Designing a minibinder for a TetR regulatory protein

The target is a TetR regulatory protein from Streptomycetaceae.

Target sequence: MLPVRADAQRNAARVLAAARRAVASAGLDVSYHEIAREAGVGVGTVYRRYPERGQLMAAVLGDILAELIDTAHRALDCDDAWEGFSSLFTGLALRTAQNAGLSGSLDQHGGPAVAEQRDQLLDLTRRVVERAQREGRLRRDLSWQVVLQLTGAAAAQGCVLGLEPDPAHRHHRAVTVLLDGLRAGGR

Starting binder: SAVSLREFIRRLRRFYEEMGEERRRYFEEHPEISEEKKRAIMAYYRDKMDDAFEALEEEAREAERA

A model of the two together, with the target as the first chain:
Amino acid sequence: MLPVRADAQRNAARVLAAARRAVASAGLDVSYHEIAREAGVGVGTVYRRYPERGQLMAAVLGDILAELIDTAHRALDCDDAWEGFSSLFTGLALRTAQNAGLSGSLDQHGGPAVAEQRDQLLDLTRRVVERAQREGRLRRDLSWQVVLQLTGAAAAQGCVLGLEPDPAHRHHRAVTVLLDGLRAGGR
Amino acid sequence: SAVSLREFIRRLRRFYEEMGEERRRYFEEHPEISEEKKRAIMAYYRDKMDDAFEALEEEAREAERA
């Protein structure tokens, strides 16, 4: 008499989306009550879906990594290697800024599936960077690891103090300065 | 093609100084933020930028030796 329903699946999706927004704005300490309120569900629904906080954080992190992996794949498919690179760079900077506790928590919350996603994203990021360098669009005197490290510097500059992380404004002043310095060649 | 690494580093340092001025003004406009939290925020940003500058400076030194 208590069948699985489409309402339950919609609730699960709303909870994850709300949790992701809440972590981005309030950090890893956000309460289940805040998530429930944002999702428009009872707090019991959040607890039943994610009985342990580590499960919630792993789900949020997994969702973010999946989005970044999709962005990296699109970057590799982009005809313009600079456009592909700059899209990925900007996405990495934004998601790092919005989720500034998650990277440090991966070992504690992520498990094997998240570790695999992280490794995949690193490999895709390397390929995007090295393609742009090969095609003369990105400076060649920096390793891909240093280029990736700069996304953290951009994130640190943009997220808290007057460079509001606003999804509608993806280009941060910090990202612009960094991309200008990373760019090589014209066409 | 690309600006030199030294010019890139100079541009990034100037930007960092400008952001520091903006942070000071922001803290002046938000007295509800405790001094302890202000110090923690400033240290976090400094550490991340110092890491970036260290990486870029090392690459610049390697390029000059080549």

All structures and outcomes here are computed rather than measured, so real binding may differ.

The starting binder is the first template, and its Met49, in helix 2, rests against target Ala153 and Gln157. How does Met49Phe change affinity?

Prediction: Probably very little, so the template stays. The ring keeps the contact with target Ala153 and gives up Gln157, which suggests that either hydrophobic side chain serves here.

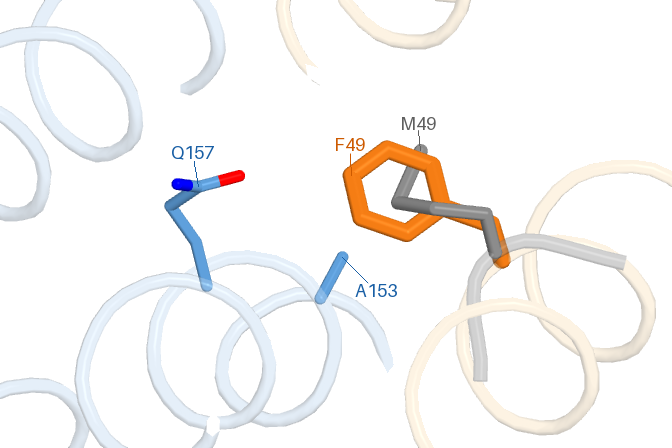
Met49Phe, with the old side chain gray, the new one orange, and target Ala153 and Gln157 blue. Each close-up shows one of several predicted models, with close polar atoms joined by dashes; the text counts only contacts that most of the models share.

Binder Tyr44, in helix 2, lies against target Ala156. What does Tyr44Ser do to recognition of the target?

Prediction: Recognition looks essentially the same, and the swap is dropped. Serine loses the contact, though new ones from helix 1 to target Ala153 and Gln157 may compensate.

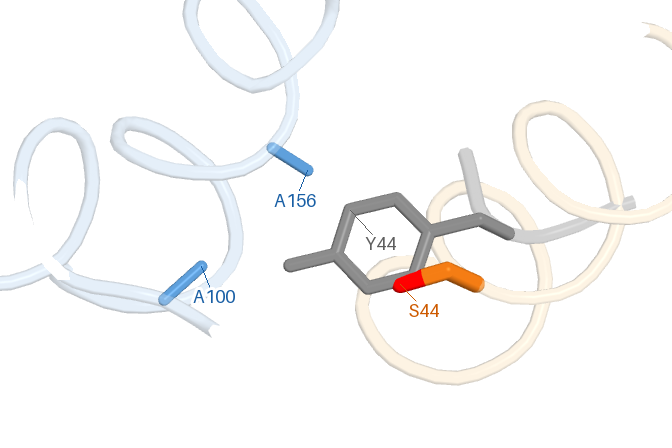
Tyr44Ser with target Ala100 and Ala156.

Binder Glu18, in helix 1, only grazes target Arg173. Does Glu18Ala improve binding?

Prediction: No; binding is neither better nor worse, and the template stays. Alanine has no lasting contact, so the glutamate's charge apparently adds little.

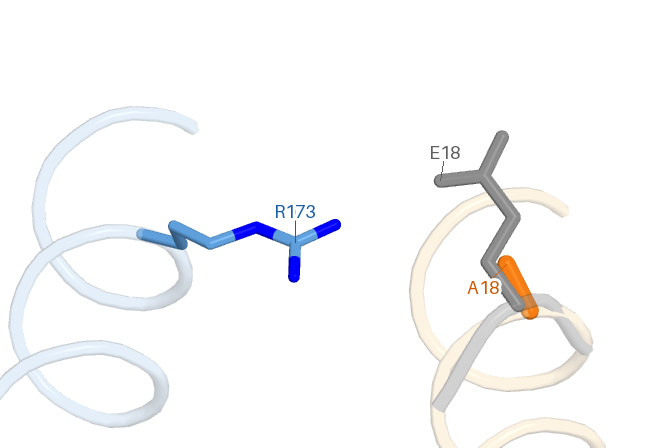
Glu18Ala with target Arg173.

Binder Met19, in helix 1, brushes target Gln157 and Arg173. In helix 2, Ala55 meets target Val146, and Glu59 meets target Leu142 and Val146. How does Met19Trp/Ala55Tyr/Glu59Met change affinity?

Prediction: It probably lowers it, and the variant is set aside. The tryptophan only skims the target. The tyrosine hydrogen-bonds to target Gln149, which loses its bond to the backbone of binder Asp51, and the new methionine keeps only target Leu142. Uncovering target Val146 may contribute, but no swap can be blamed alone.

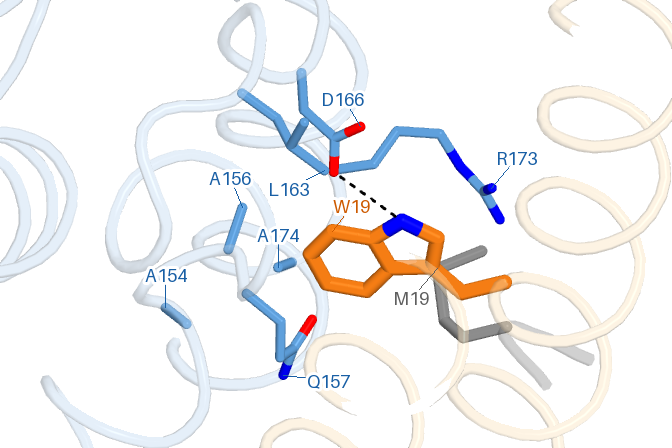
Met19Trp with target residues including Ala156, Gln157, Asp166 and Arg173.

Binder Ala2, in the opening loop, touches target Arg139 and Ala184. How does Ala2Pro affect recognition?

Prediction: It looks much the same, so alanine stays. Proline touches the same residues, and its stiffer backbone seems to offer no advantage.

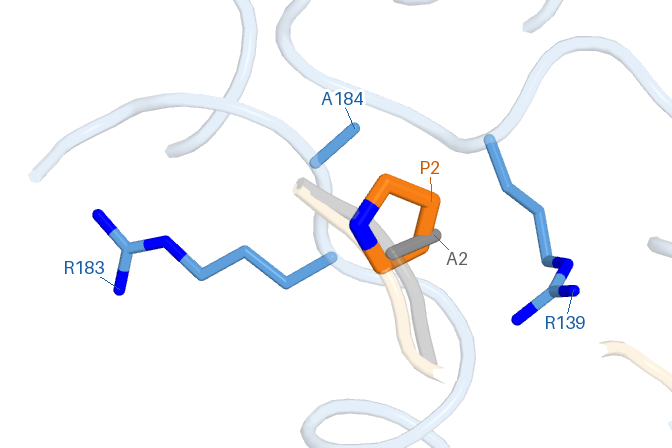
Ala2Pro with target Arg139, Arg183 and Ala184.

At the binder's tip, Ser1 lightly touches target Arg183, Ala184 and Gly185. Is Ser1Lys an improvement?

Prediction: No; binding is about level, and serine stays. Lysine only grazes target Ala184 and Gly185, probably too loosely to matter.

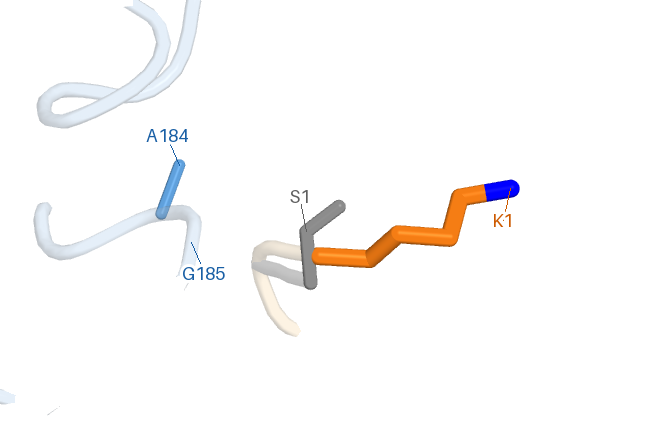
Ser1Lys with target Ala184 and Gly185.

How does Tyr44Met, which replaces the binder ring lying against target Ala156, change affinity?

Prediction: It probably leaves it unchanged, and the template stays. Like serine, methionine makes no stable contact here, so the tyrosine's contact appears dispensable.

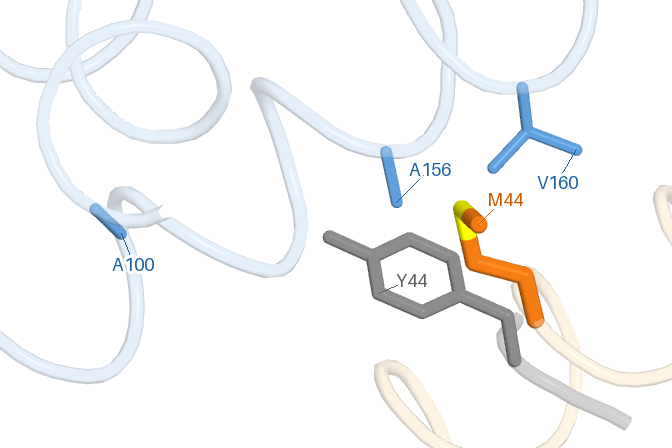
Tyr44Met with target Ala100, Ala156 and Val160.

Binder Met19 sits just within reach of target Gln157 and Arg173. What is the effect of Met19Leu on recognition?

Prediction: Essentially none, so methionine stays. Leucine settles against target Gln157 and Arg170, binder Arg23 gains a salt bridge to target Glu164, and binder Glu59 hydrogen-bonds to target Ser143. Binder Phe8 loses target Leu178, which may offset these gains.

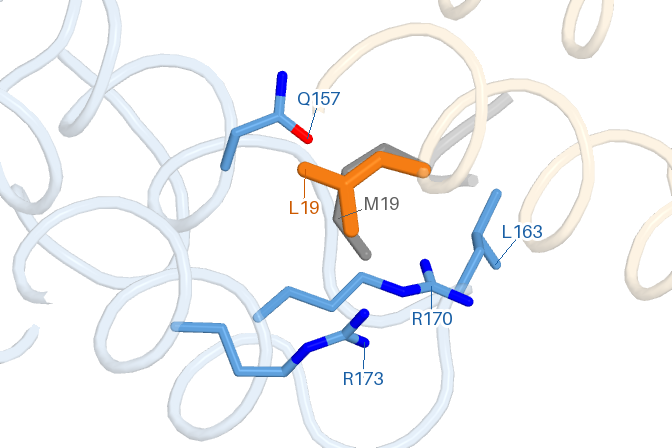
Met19Leu with target Gln157, Leu163, Arg170 and Arg173.

Binder Phe8, in helix 1, nestles among target Leu150, Leu178, Gly181 and Leu182. The backbone of binder Val3 hydrogen-bonds to target Arg139, while binder Ser1 is peripheral. Does Ser1Ala/Val3Leu/Phe8Leu improve binding?

Prediction: No, it is a regression and is dropped. The backbone bond survives, but the binder's first two residues lose their contacts, and its Leu8 reaches only target Arg139 and Gly181. The smaller side chain may underfill the leucine-rich patch, although it is not tested alone.

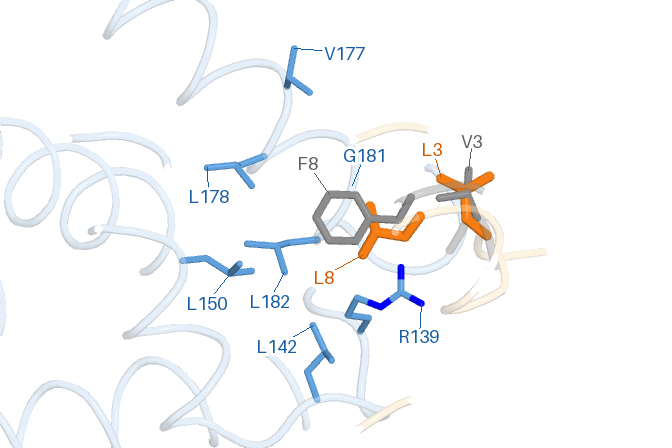
Phe8Leu and Val3Leu with target residues including Arg139, Leu150, Leu178, Gly181 and Leu182.

In helix 1, binder Leu12 meets target Leu178, and binder Phe15 spans target Gln157, Arg173, Ala174 and Val177. Binder Glu59 lies on target Leu142 and Val146. How does Leu12Gln/Phe15Pro/Glu59Asn change affinity?

Prediction: It probably lowers it sharply, so the template stays. Glutamine hydrogen-bonds to the backbone of target Val177, but proline retains only that same residue, asparagine makes just glancing contacts, and the opening loop lets go of target Arg139. Proline removes a broad aromatic surface and tends to disrupt helices, making it a plausible but unproven cause.

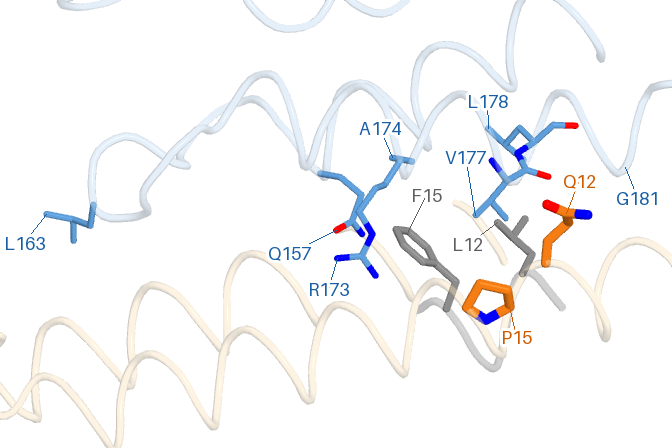
Phe15Pro and Leu12Gln with target residues including Gln157, Arg173, Ala174, Val177 and Leu178.

Binder Tyr16, in helix 1, skims target Gln157. What does Tyr16Thr do to recognition?

Prediction: It looks unchanged, and the swap is not kept. Threonine has no persistent contact, while binder Arg23 gains a salt bridge to target Glu164. The tyrosine seems to contribute little.

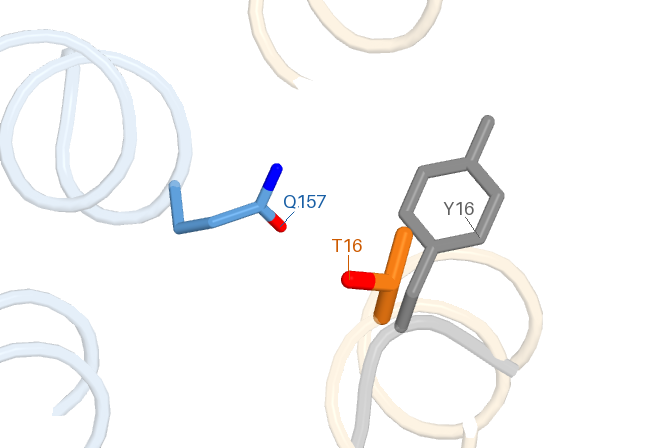
Tyr16Thr with target Gln157.

Binder Phe8 occupies the leucine-rich patch, binder Leu12 touches target Leu178, and binder Glu18 grazes target Arg173. Is Phe8Tyr/Leu12Tyr/Glu18Arg an improvement?

Prediction: No, binding weakens, and the template stays. Binder Tyr8 hydrogen-bonds to the backbone of target Leu178 but loses target Leu150. Binder Tyr12 adds target Ala153, and the arginine finds no steady partner. Burying hydroxyls on a greasy surface may be costly, though the swaps' effects cannot be separated.

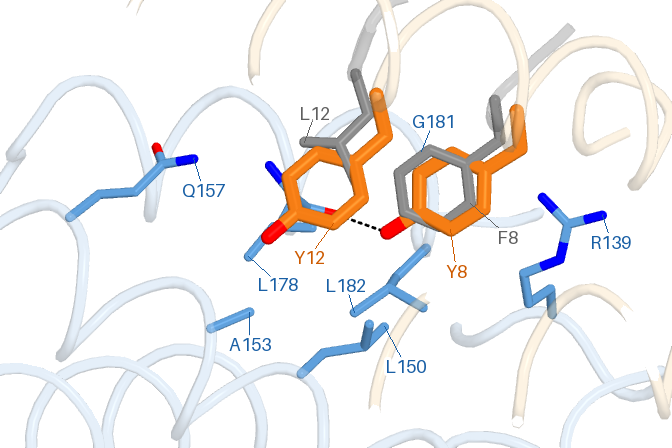
Phe8Tyr and Leu12Tyr with target residues including Leu150, Ala153, Leu178 and Leu182.

Binder Phe8 sits among the target leucines, while in helix 2 Lys48 touches target Ala156 and Glu59 touches target Leu142 and Val146. How does Phe8Trp/Lys48Val/Glu59Asp change affinity?

Prediction: It probably raises it, and this variant becomes the template. All three positions keep their partners. Tryptophan also reaches target Arg139, although binder Ala2 loses its contacts, and aspartate hydrogen-bonds to the backbone and side chain of target Ser143. Binder Met19 and Leu56 gain target Gln157 and Val146, respectively. The larger ring and the polar bonds may both help, but the credit belongs to the set.

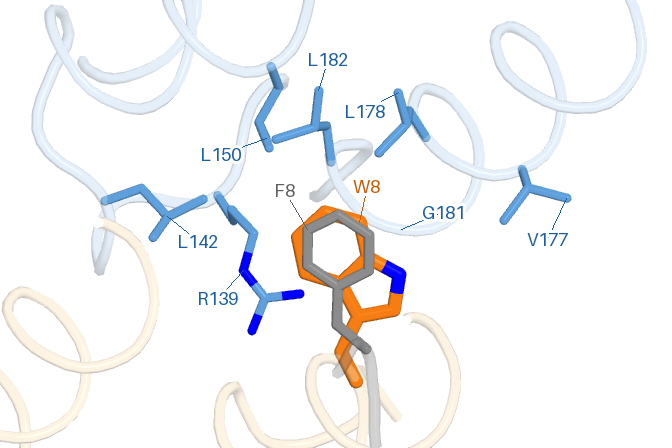
Phe8Trp with target residues including Arg139, Leu150, Leu178, Gly181 and Leu182.

Binder Leu56, in helix 2, now presses against target Leu142, Val146 and Leu150. How does Leu56Ile affect recognition?

Prediction: Recognition suffers, so leucine stays. Isoleucine loses target Val146, and binder Met19 and Tyr45 lose contacts too, though the opening loop regains some. Branching nearer the backbone probably fits less well, despite the same size and similar hydrophobicity.

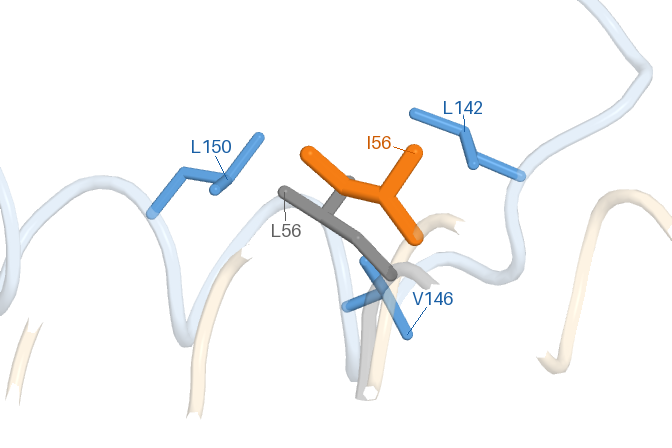
Leu56Ile with target Leu142, Val146 and Leu150.

Binder Tyr16 still only brushes target Gln157. Does Tyr16Phe improve binding?

Prediction: Yes, and the swap joins the template. Phenylalanine lies against target Gln157 and Leu178, and binder Met19 gains a backbone hydrogen bond to target Arg170. Without its hydroxyl, the ring can probably settle onto a nonpolar surface that threonine is too short to reach.

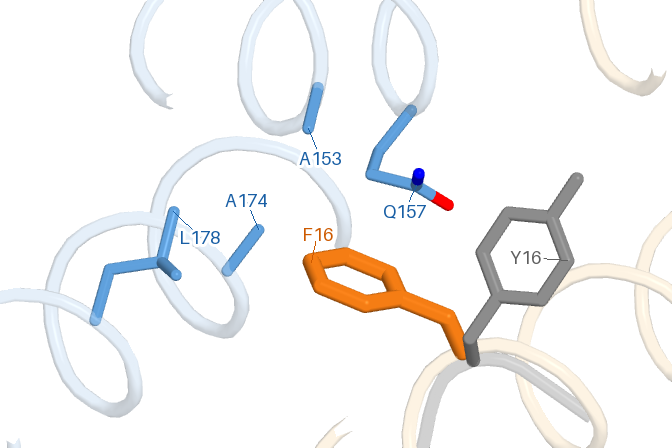
Tyr16Phe with target Ala153, Gln157, Ala174 and Leu178.

Binder Arg23, in helix 1, hydrogen-bonds to the target backbone at Ala156 and Gln157, near the like charge of target Arg170. Binder Leu12 meets target Leu178, and binder Leu56 meets target Leu142, Val146 and Leu150. How does Leu12Asp/Arg23Ile/Leu56Val change affinity?

Prediction: It probably lowers it greatly, and the variant is dropped. Aspartate scarcely reaches target Val177 and Leu178, isoleucine trades the hydrogen bonds for contact with target Val160, and valine keeps the leucine's partners. A charge beside hydrophobic residues and the lost bonds are likely causes, though neither is isolated.

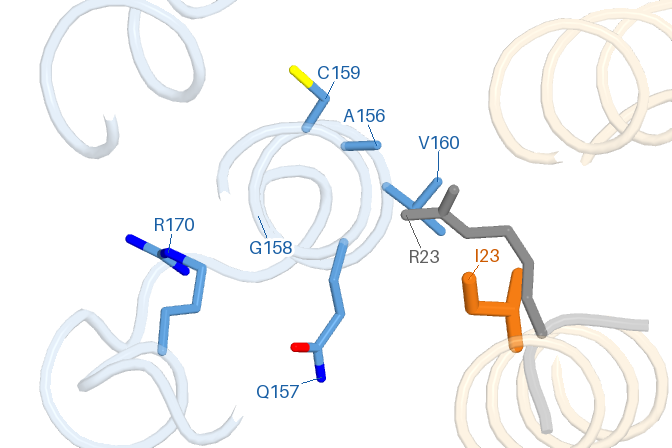
Arg23Ile with target residues including Ala156, Gln157, Val160 and Arg170.

What happens to recognition when Leu56Glu replaces the binder leucine resting on target Leu142, Val146 and Leu150?

Prediction: It suffers badly, and the template stays. Glutamate keeps only target Leu150, and binder Ala55 loses target Val146. This nonpolar patch probably cannot repay the cost of stripping water from a carboxylate.

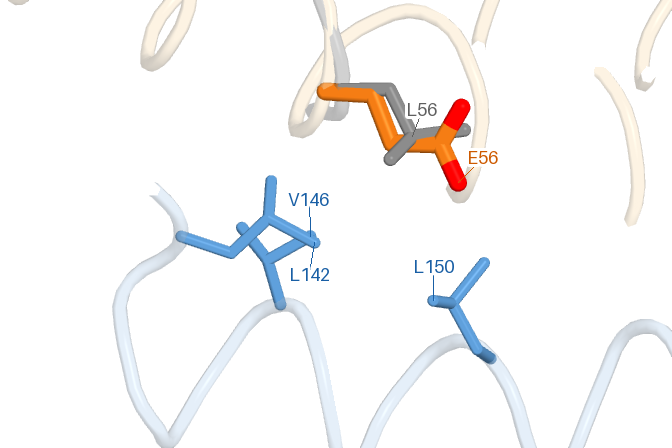
Leu56Glu with target Leu142, Val146 and Leu150.

The design with the best predicted binding carries Phe8Trp/Tyr16Phe/Lys48Val/Glu59Asp: SAVSLREWIRRLRRFFEEMGEERRRYFEEHPEISEEKKRAIMAYYRDVMDDAFEALEEDAREAERA

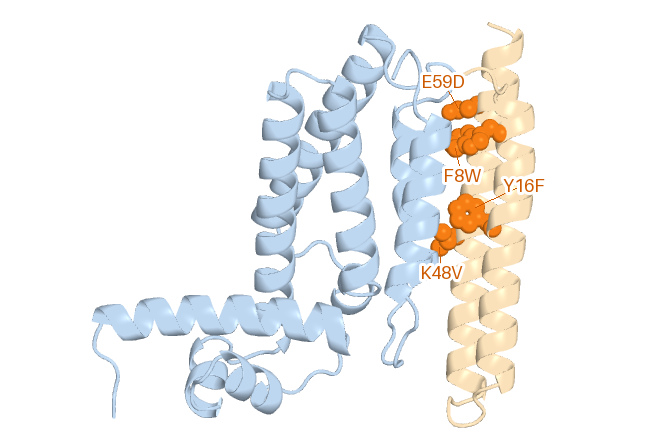
The final complex, with the target pale blue, the binder pale orange, and side chains that differ from the start as orange spheres.

The predictions favor a hydrophobic face spanning both binder helices. Helix 1 supplies a large aromatic at position 8 for the target's leucine-rich patch, leucine at 12 for target Leu178, and phenylalanines at 15 and 16 around target Val177, Leu178 and Gln157. Helix 2 supplies leucine at 56 for target Leu142, Val146 and Leu150. Single swaps support the choices at 16 and 56, while the others rest on combined variants.

The favored design surrounds this face with polar links: binder Glu22 to target Arg170 and Arg173, binder Arg23 to the target backbone, and binder Asp59 to target Ser143. Binder positions 1, 2, 18, 19, 44 and 49 tolerate the single swaps tried. The predictions argue against isoleucine or an acid at 56 and, less directly, against leucine or tyrosine at 8, polar groups at 12, proline at 15 and losing the arginine at 23.